# A nanobody interface with Darcynin

The target is Darcynin, a protein from Pseudomonadota, and the sequence used here may be one domain of it. The site consists of a helical stretch, the loop that follows it and a short strand.

Target sequence: MSVTHTRLHFFILLRALPAWLQLSREQRNTIATTALGKALSLSTAQQPLSLRHFDAEAFSGVCSDIVLCEAGDMLQWHCVMEILRDSPLFSAPYFELVHIIPALEEGFRQFEALQTA

Starting nanobody: QVQLVESGGGLVQAGGSLKVSCAASGRDVKLIAMAWFRQAPGKEREFVSGIIDEDNSHYADSVKGRFTISRDNTKNTVSLQMDSLKPEDTAVYYCAAQDRFSLNLFDESFYDYWGQGTQVTVSS

Co-folded model of the target and the binder:
């Protein structure tokens, strides 16, 4: 069996609020680094977290930012959201959550692999 | 433009200790994550330890409990204290860093800046 651990992908669509936009670049960097650092405390060698950040404001009227979170299971994902919910990103708030879109990378290929086992 | 310079490598007997350090320089640089990777002859480069801030440090299983990473965020300096060294720890140790919010501490492809490496040799 070649398919053992399916990584979960969560596209987090965010809209920056006026309070965020009024911060200095230094303030934004500190707040974001602290919040993301706390979330990454959940990352391990056996279950690494991967975060990828995309600027969307120039391209979308729906959201200003997209964060793609790759997590090992639903519990790891849930704990990531608990940490982020408590951070200033959402408690101040500096961002509103527009959507969370879960997905499986090449899920149809993983389905095919199970059928040949 | 960021430059990373490692220091502190050398030769040490098994069971000994060594500290490697890495300093980042460059105008207007705010590094988010810093890490150590190592490469033994004939092997793939592997993650050793990574750090975002004082409370968020990570270690490869093979070094956990023996190595301690620390970082001075005001100077963008990272150090790795290596205790109870084994011959298997012999490698070139590379400092790595990145200034993006795209983060995976264990994955070398997430780091944009790399030092030249410092040799650590552990004799039996």
């Amino acid at each position: 069996m070649s398919v053992t651990h399916t990584r979960l992908h969560f596209f987090i669509l965010l809209r920056a609020l006026p309070a965020w936009l009024q911060l200095s670049r230094e303030q934004r960097n500190t707040i974001a680094t602290t919040a993301l650092g706390k979330a990454l405390s959940l990352s391990t060698a056996q279950q690494p977290l991967s975060l990828r950040h995309f600027d969307a404001e120039a391209f979308s009227g729906v959201c200003s930012d997209i964060v793609l979170c790759e997590a090992g299971d639903m519990l790891q994902w849930h704990c990531v959201m608990e940490i982020l919910r408590d951070s200033p990103l959402f408690s101040a708030p500096y961002f509103e959550l527009v959507h969370i879109i879960p997905a499986l990378e090449e899920g149809f290929r993983q389905f095919e692999a199970l059928q040949t086992a | 433009q960021v430059q990373l310079v490692e220091s502190g490598g050398g030769l040490v007997q098994a069971g000994g200790s060594l500290k490697v350090s890495c300093a980042a320089s460059g105008r207007d640089v705010k590094l988010i994550a810093m890490a150590w990777f190592r490469q033994a002859p004939g092997k793939e480069r592997e993650f050793v330890s990574g750090i975002i801030d004082e409370d968020n440090s990570h270690y490869a299983d093979s070094v956990k409990g023996r190595f301690t990473i620390s970082r001075d965020n005001t100077k963008n300096t990272v150090s790795l204290q290596m205790d109870s060294l084994k011959p298997e720890d012999t490698a070139v140790y590379y400092c790595a860093a990145q200034d993006r919010f795209s983060l995976n501490l264990f994955d070398e492809s997430f780091y944009d800046y790399w030092g030249q490496g410092t040799q650590v040799t552990v004799s039996s």

Residues are numbered sequentially along each chain, not by an antibody scheme. Every structure and outcome here is a computed prediction, with no experiment behind it.

In the starting model, the nanobody's CDR2 loop lies against the target helix, while CDR3 reaches across helix, loop and strand. Each design is made from the running best and compared with it.

## CDR2 and CDR1 beside the helix

Our calculations indicate that Asn56→Ser, in CDR2, favors complex formation with the target. Both residues pack against target Gly37 and hydrogen-bond to its backbone. Serine offers a shorter polar side chain, but the unchanged contacts do not explain the gain. Ser56 is carried forward.

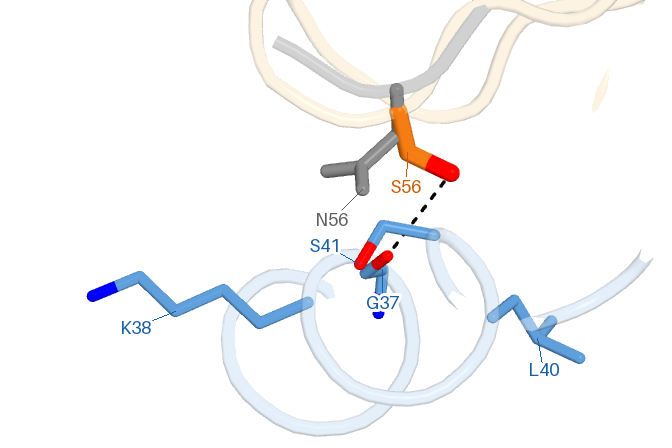
Asn56→Ser near target Gly37, Lys38, Leu40 and Ser41, with the old side chain gray, the new one orange and target residues blue. These views use one predicted model apiece and draw its polar contacts as dashes; only those that persist from model to model count as bonds in the text.

Pairing Leu31→Asp in CDR1 with Leu105→Val in CDR3 is predicted to reduce affinity greatly. Neither leucine has a steady target contact, yet the variant cannot be placed on the target with confidence. Lost contacts offer no explanation, although altered loop shape might. The pair is dropped.

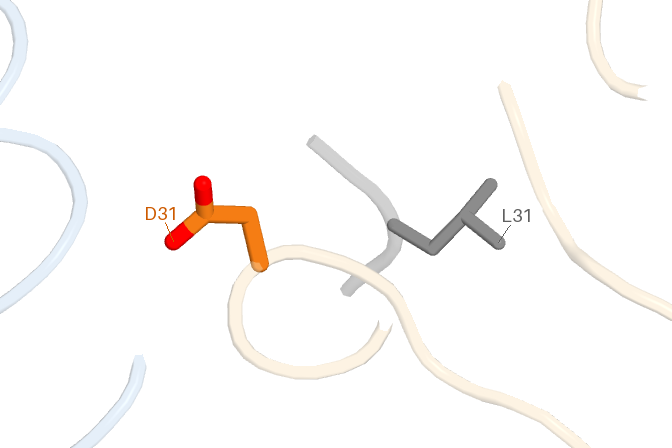
Leu31→Asp, laid onto the earlier design's pose, with no target residue close enough to be drawn.

## The target loop and the helix before it

Judged against the running best, the Phe106→Tyr variant's modelled hold on the target is neither firmer nor looser. Either ring at this CDR3 position rests on target Ser43, Thr44 and Ala45. Tyrosine adds hydrogen bonds to the backbone of Ser43 and Ala45, but such bonds may merely replace ones made with water. Phe106 stays in the running best.

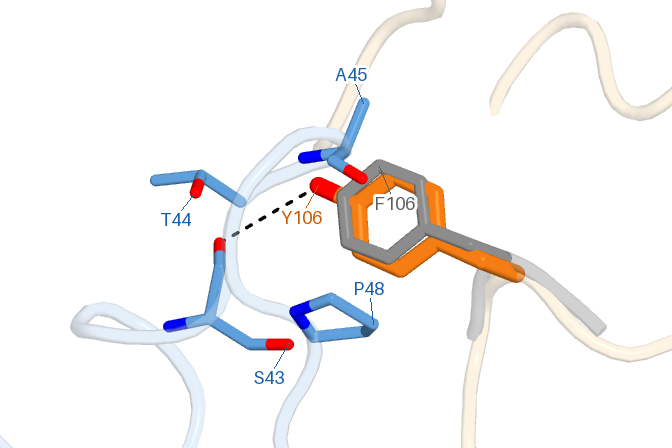
Phe106→Tyr beside target Ser43, Thr44, Ala45 and Pro48.

The binder is next altered by Leu31→Asp, Asp53→Pro and Phe106→Tyr together. Its predicted grip on the target tightens. Binder Asp31 now meets target Thr30, and its backbone hydrogen-bonds to target Thr33. In CDR2, Asp53 only grazes the helix, whereas Pro53 sits against target Thr34 and Gly37. A compact, rigid ring plausibly suits a surface left open by glycine. Binder Tyr106 again bonds to the loop backbone.

Nearby, binder Arg27 gains a hydrogen bond to target Thr33, binder Ile52 trades target Gly37 for Lys38 and Ser41, and binder Ser56 lets go of Gly37. Since tyrosine alone makes little difference, the changes along the helix are a likely source of the gain, but no single substitution can be credited. All three are carried forward.

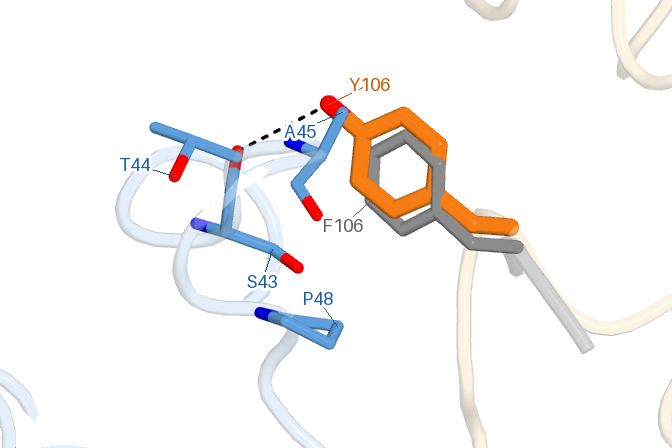
Phe106→Tyr in the triple substitution, with target Ser43, Thr44, Ala45 and Pro48.

## Between helix and strand

Carrying Glu54→Gly in CDR2 and Phe101→Gly in CDR3, the nanobody is expected to be a much weaker binder than the running best. Binder Glu54 forms a salt bridge with target Lys38, and the Phe101 ring spans target Asn29, Ala32, Thr33, Leu36 and His53. Glycines remove both side chains and add flexibility, and no reliable binding arrangement emerges. Neither is kept.

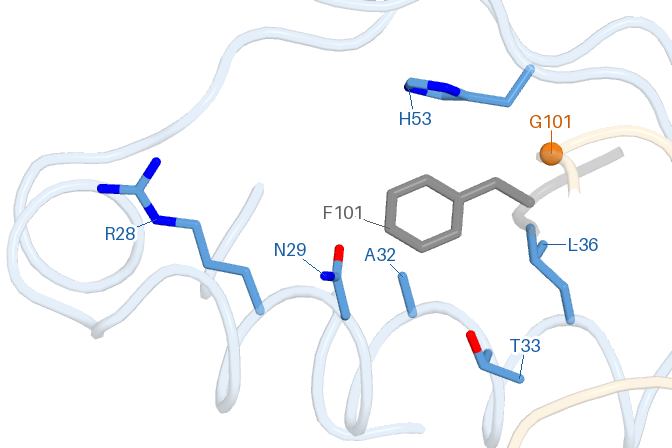
Phe101→Gly among target Arg28, Asn29, Ala32, Thr33, Leu36 and His53.

With Ala33→Ile in CDR1 and Phe101→Gly, computed binding underperforms the running best. Binder Ile33 packs against target Leu40, which alanine scarcely reaches, but Gly101 only brushes the target. The hydrogen bonds from binder Arg27 and Asp31 to target Thr33 disappear, as does the salt bridge from binder Glu54. The new packing apparently cannot make up for these losses, and the design is set aside.

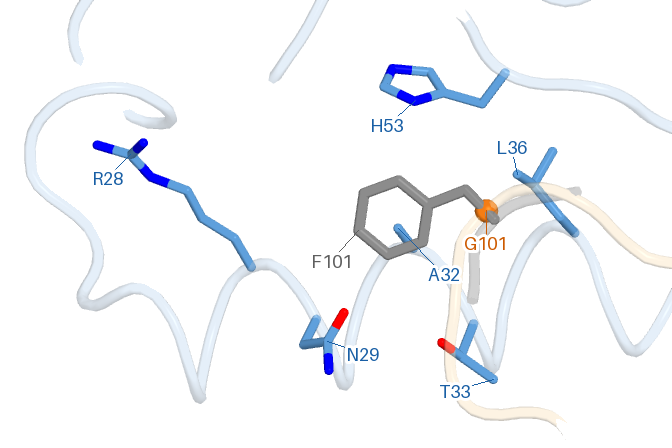
Phe101→Gly in the design with Ala33→Ile, near target Asn29, Ala32, Thr33, Leu36 and His53.

Our calculations indicate that Ile32→His, Leu103→Tyr and Tyr106→Ser together strongly disfavor complex formation. In CDR1, Ile32 has only a glancing contact with target Thr33. In CDR3, Leu103 lies on target Leu36 and Leu40 while pairing its backbone with that of target Leu51. Tyrosine may be too bulky there, and serine at 106 cannot cover the loop as a ring does. The variant's position is too uncertain to test either idea, and the running best stands.

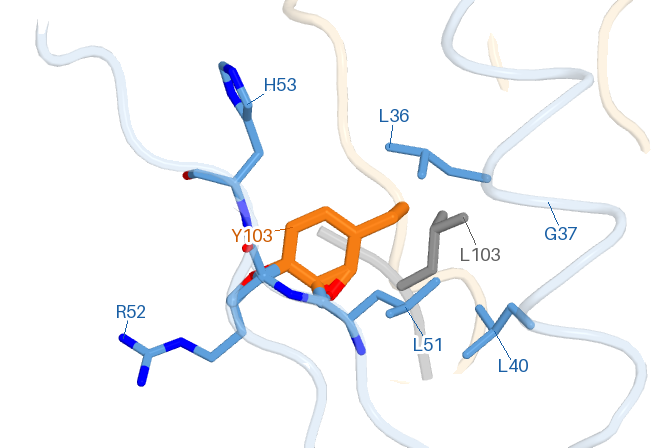
Leu103→Tyr with target Leu36, Gly37, Leu40 and Leu51 to His53.

The CDR3 combination Asp99→Thr, Phe101→Gly and Ser102→Pro is predicted to be a strongly affinity-reducing change. Binder Asp99 hardly reaches the target, but Ser102 contacts target Arg52 and hydrogen-bonds to the backbone of target His53. Proline lacks both a hydroxyl and a backbone NH, so it may compound the loss of the neighboring ring. The model finds no convincing complex, and nothing is retained.

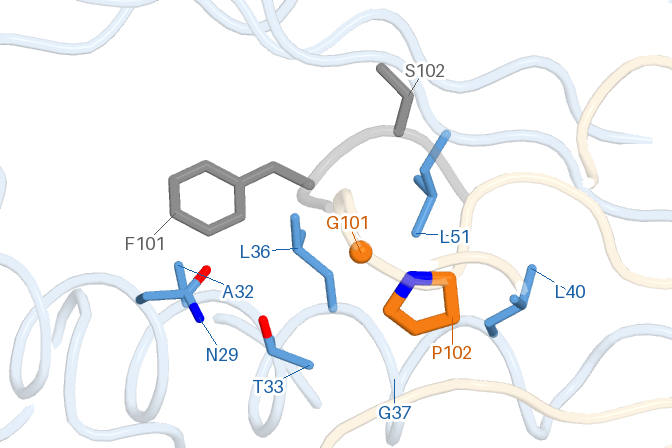
Phe101→Gly and Ser102→Pro near target Asn29, Ala32, Thr33, Leu36, Leu40 and Leu51.

## Along the length of the helix

With Arg27→His, Ile52→Asn and His58→Trp, the modelled hold is far looser than that of the running best. All three original residues touch the target: Arg27 bonds to target Thr33, Ile52 covers target Lys38, Leu40 and Ser41, and His58 in CDR2 rests on target Ser41 and bonds to the Ser43 backbone. Shorter reach, lost hydrophobic surface or added bulk could each explain why the variant has no dependable placement. It is discarded.

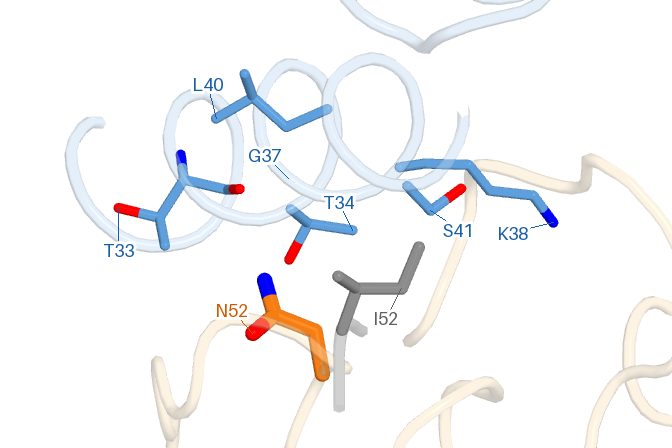
Ile52→Asn facing target Thr33, Thr34, Gly37, Lys38, Leu40 and Ser41.

## CDR3 along the strand

The binder is altered by Ser102→Arg alone, and its predicted grip loosens. Arginine only skims target Leu51 and Arg52, giving up serine's packing and hydrogen bond. A long cationic side chain probably sits poorly beside the target's own arginine. Binder Phe101 gains a backbone bond to target His53, but binder Arg27 and Asp31 lose their helix contacts. Ser102 stays.

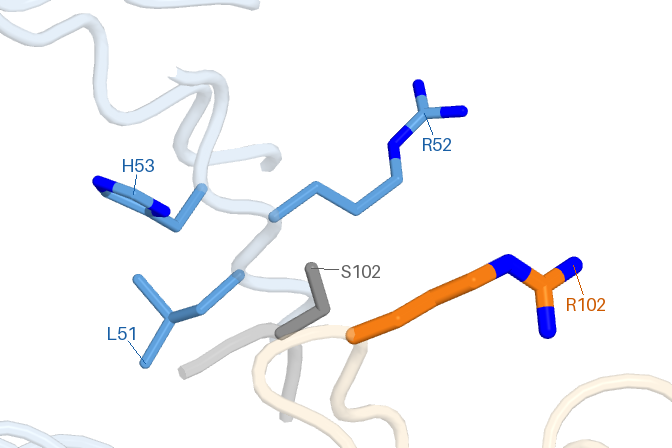
Ser102→Arg beside target Leu51, Arg52 and His53.

Carrying only Phe101→Gly, the nanobody is predicted to be a far weaker binder. Broad packing shrinks to light contact with target Leu36, Leu51 and His53. Binder His58 also loses its bond to target Ser43, and binder Ser102 its packing against target Arg52. This design isolates the ring's importance, perhaps as a brace between helix and strand. The smaller loss when Ala33→Ile accompanies it suggests that isoleucine partly compensates. Phe101 is retained.

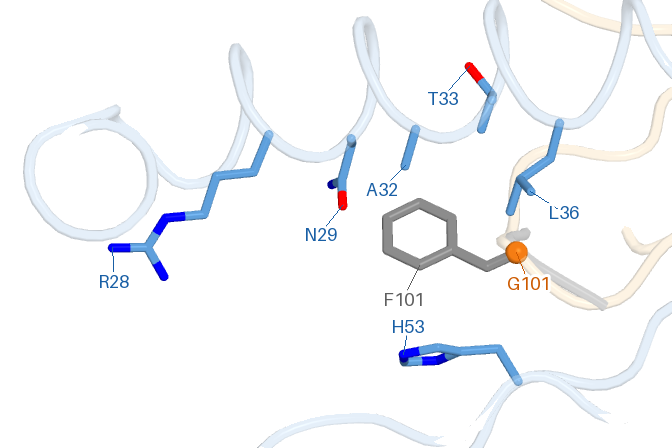
Phe101→Gly alone, with target Arg28, Asn29, Ala32, Thr33, Leu36 and His53.

With Leu103→Gln and Asn104→Asp, computed binding outperforms the running best. Binder Gln103 keeps leucine's contacts, including the backbone bond, and adds packing against target Gly37 and Leu51. Although its tip is polar, glutamine has methylene groups that can lie against leucines. Binder Asp104 still rests on target Ser50 and now hydrogen-bonds to it, a natural role for a carboxylate.

Binder Leu105 also comes to rest on target Leu40. In exchange, binder Glu54 loses its salt bridge, and Phe101 its packing against target Thr33 and Leu36. The two substitutions' contributions cannot be separated, and both are carried forward.

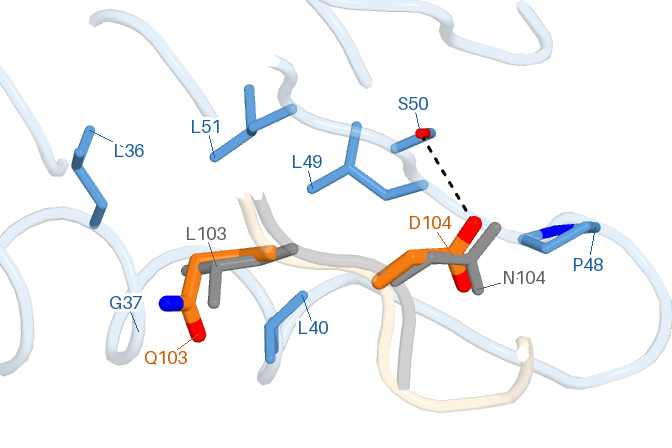
Leu103→Gln and Asn104→Asp with target Leu36, Gly37, Leu40, Ser50 and Leu51.

## Contacts around the site

Our calculations indicate that Arg27→Pro, in CDR1, disfavors complex formation. Arginine hydrogen-bonds to target Thr33, whereas proline, which has no donor, makes no lasting contact. The backbone bond from binder Asp31 also moves from target Thr33 to Thr34, suggesting that CDR1 shifts. Arg27 stays.

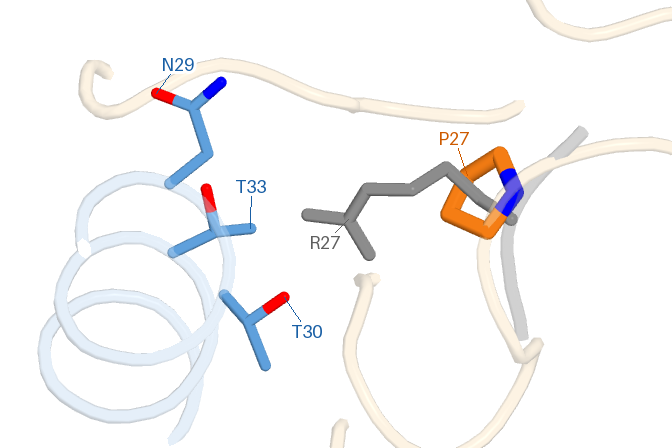
Arg27→Pro near target Asn29, Thr30 and Thr33.

In the modelled complex, Phe110→His in CDR3 is a sharply affinity-reducing change. Phenylalanine packs against target Arg52, possibly through a cation–π interaction, for which the smaller, more polar histidine is a poorer partner. The variant cannot be positioned confidently, so this remains an inference. Phe110 is kept.

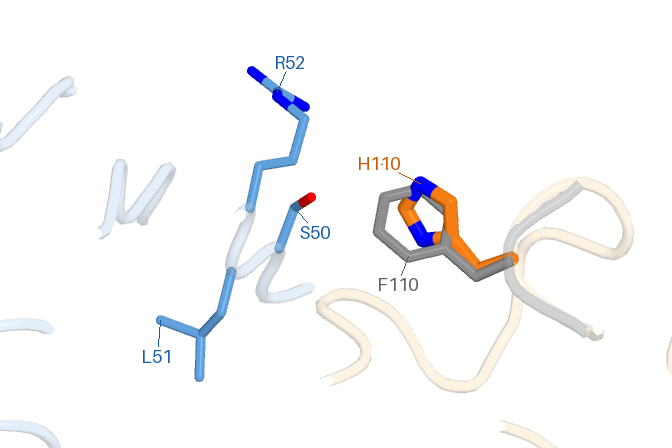
Phe110→His, laid onto the earlier design's pose, with target Ser50, Leu51 and Arg52.

Judged against the running best, the variant with Pro53→Ala and Tyr106→Phe has a much looser predicted hold. Binder Ala53 loses proline's contacts with target Thr34 and Gly37, while Phe106 keeps the loop packing without the hydrogen bonds. Binder Ile52 leaves target Lys38, and the bonds from binder Asp61 and Asp104 to target Gln46 and Ser50, respectively, disappear. The earlier tie between the two rings points toward proline as the greater loss, though that comparison uses a different background. Neither substitution is kept.

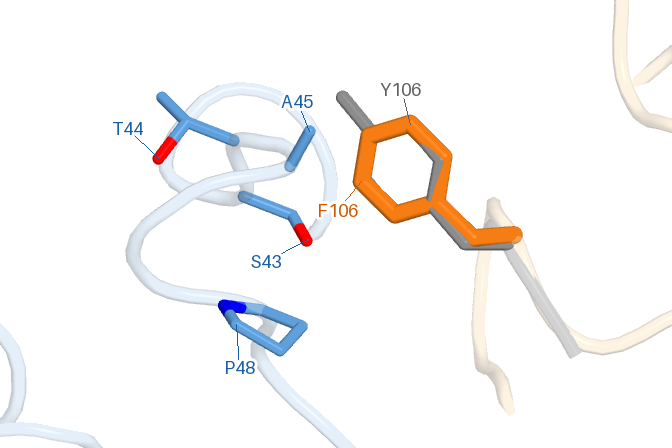
Tyr106→Phe beside target Ser43, Thr44, Ala45 and Pro48.

## The whole interface

The best design overall carries Leu31→Asp, Asp53→Pro, Asn56→Ser, Leu103→Gln, Asn104→Asp and Phe106→Tyr. Its predicted binding is far better than the starting nanobody's, and its interface is modelled with confidence.

Final sequence: QVQLVESGGGLVQAGGSLKVSCAASGRDVKDIAMAWFRQAPGKEREFVSGIIPEDSSHYADSVKGRFTISRDNTKNTVSLQMDSLKPEDTAVYYCAAQDRFSQDLYDESFYDYWGQGTQVTVSS

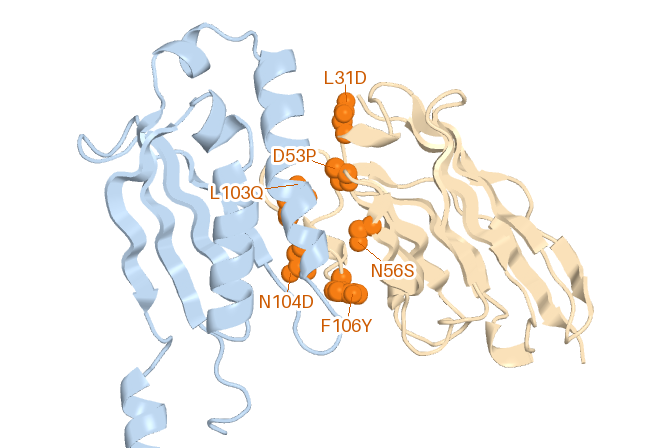
The final complex, with the target pale blue, the binder pale orange and side chains that differ from the start as orange spheres.

The predictions favor a CDR3 with phenylalanine at 101, between helix and strand, and at 110, against target Arg52. They prefer a small hydrogen-bonding serine at 102, and glutamine and aspartate as a pair at 103 and 104. An aromatic ring at 106 covers the target loop.

Along the helix, they favor a long hydrogen-bond donor at binder position 27 and serine at 56. Binder Asp31, Pro53, the hydrophobic Ile52 and the polar His58 are supported only by combined substitutions.

The predictions argue most strongly against glycine at 101 and histidine at 110, and also against arginine at 102 and proline at 27. Above all, they favor keeping the aromatic packing intact and refining the contacts around it.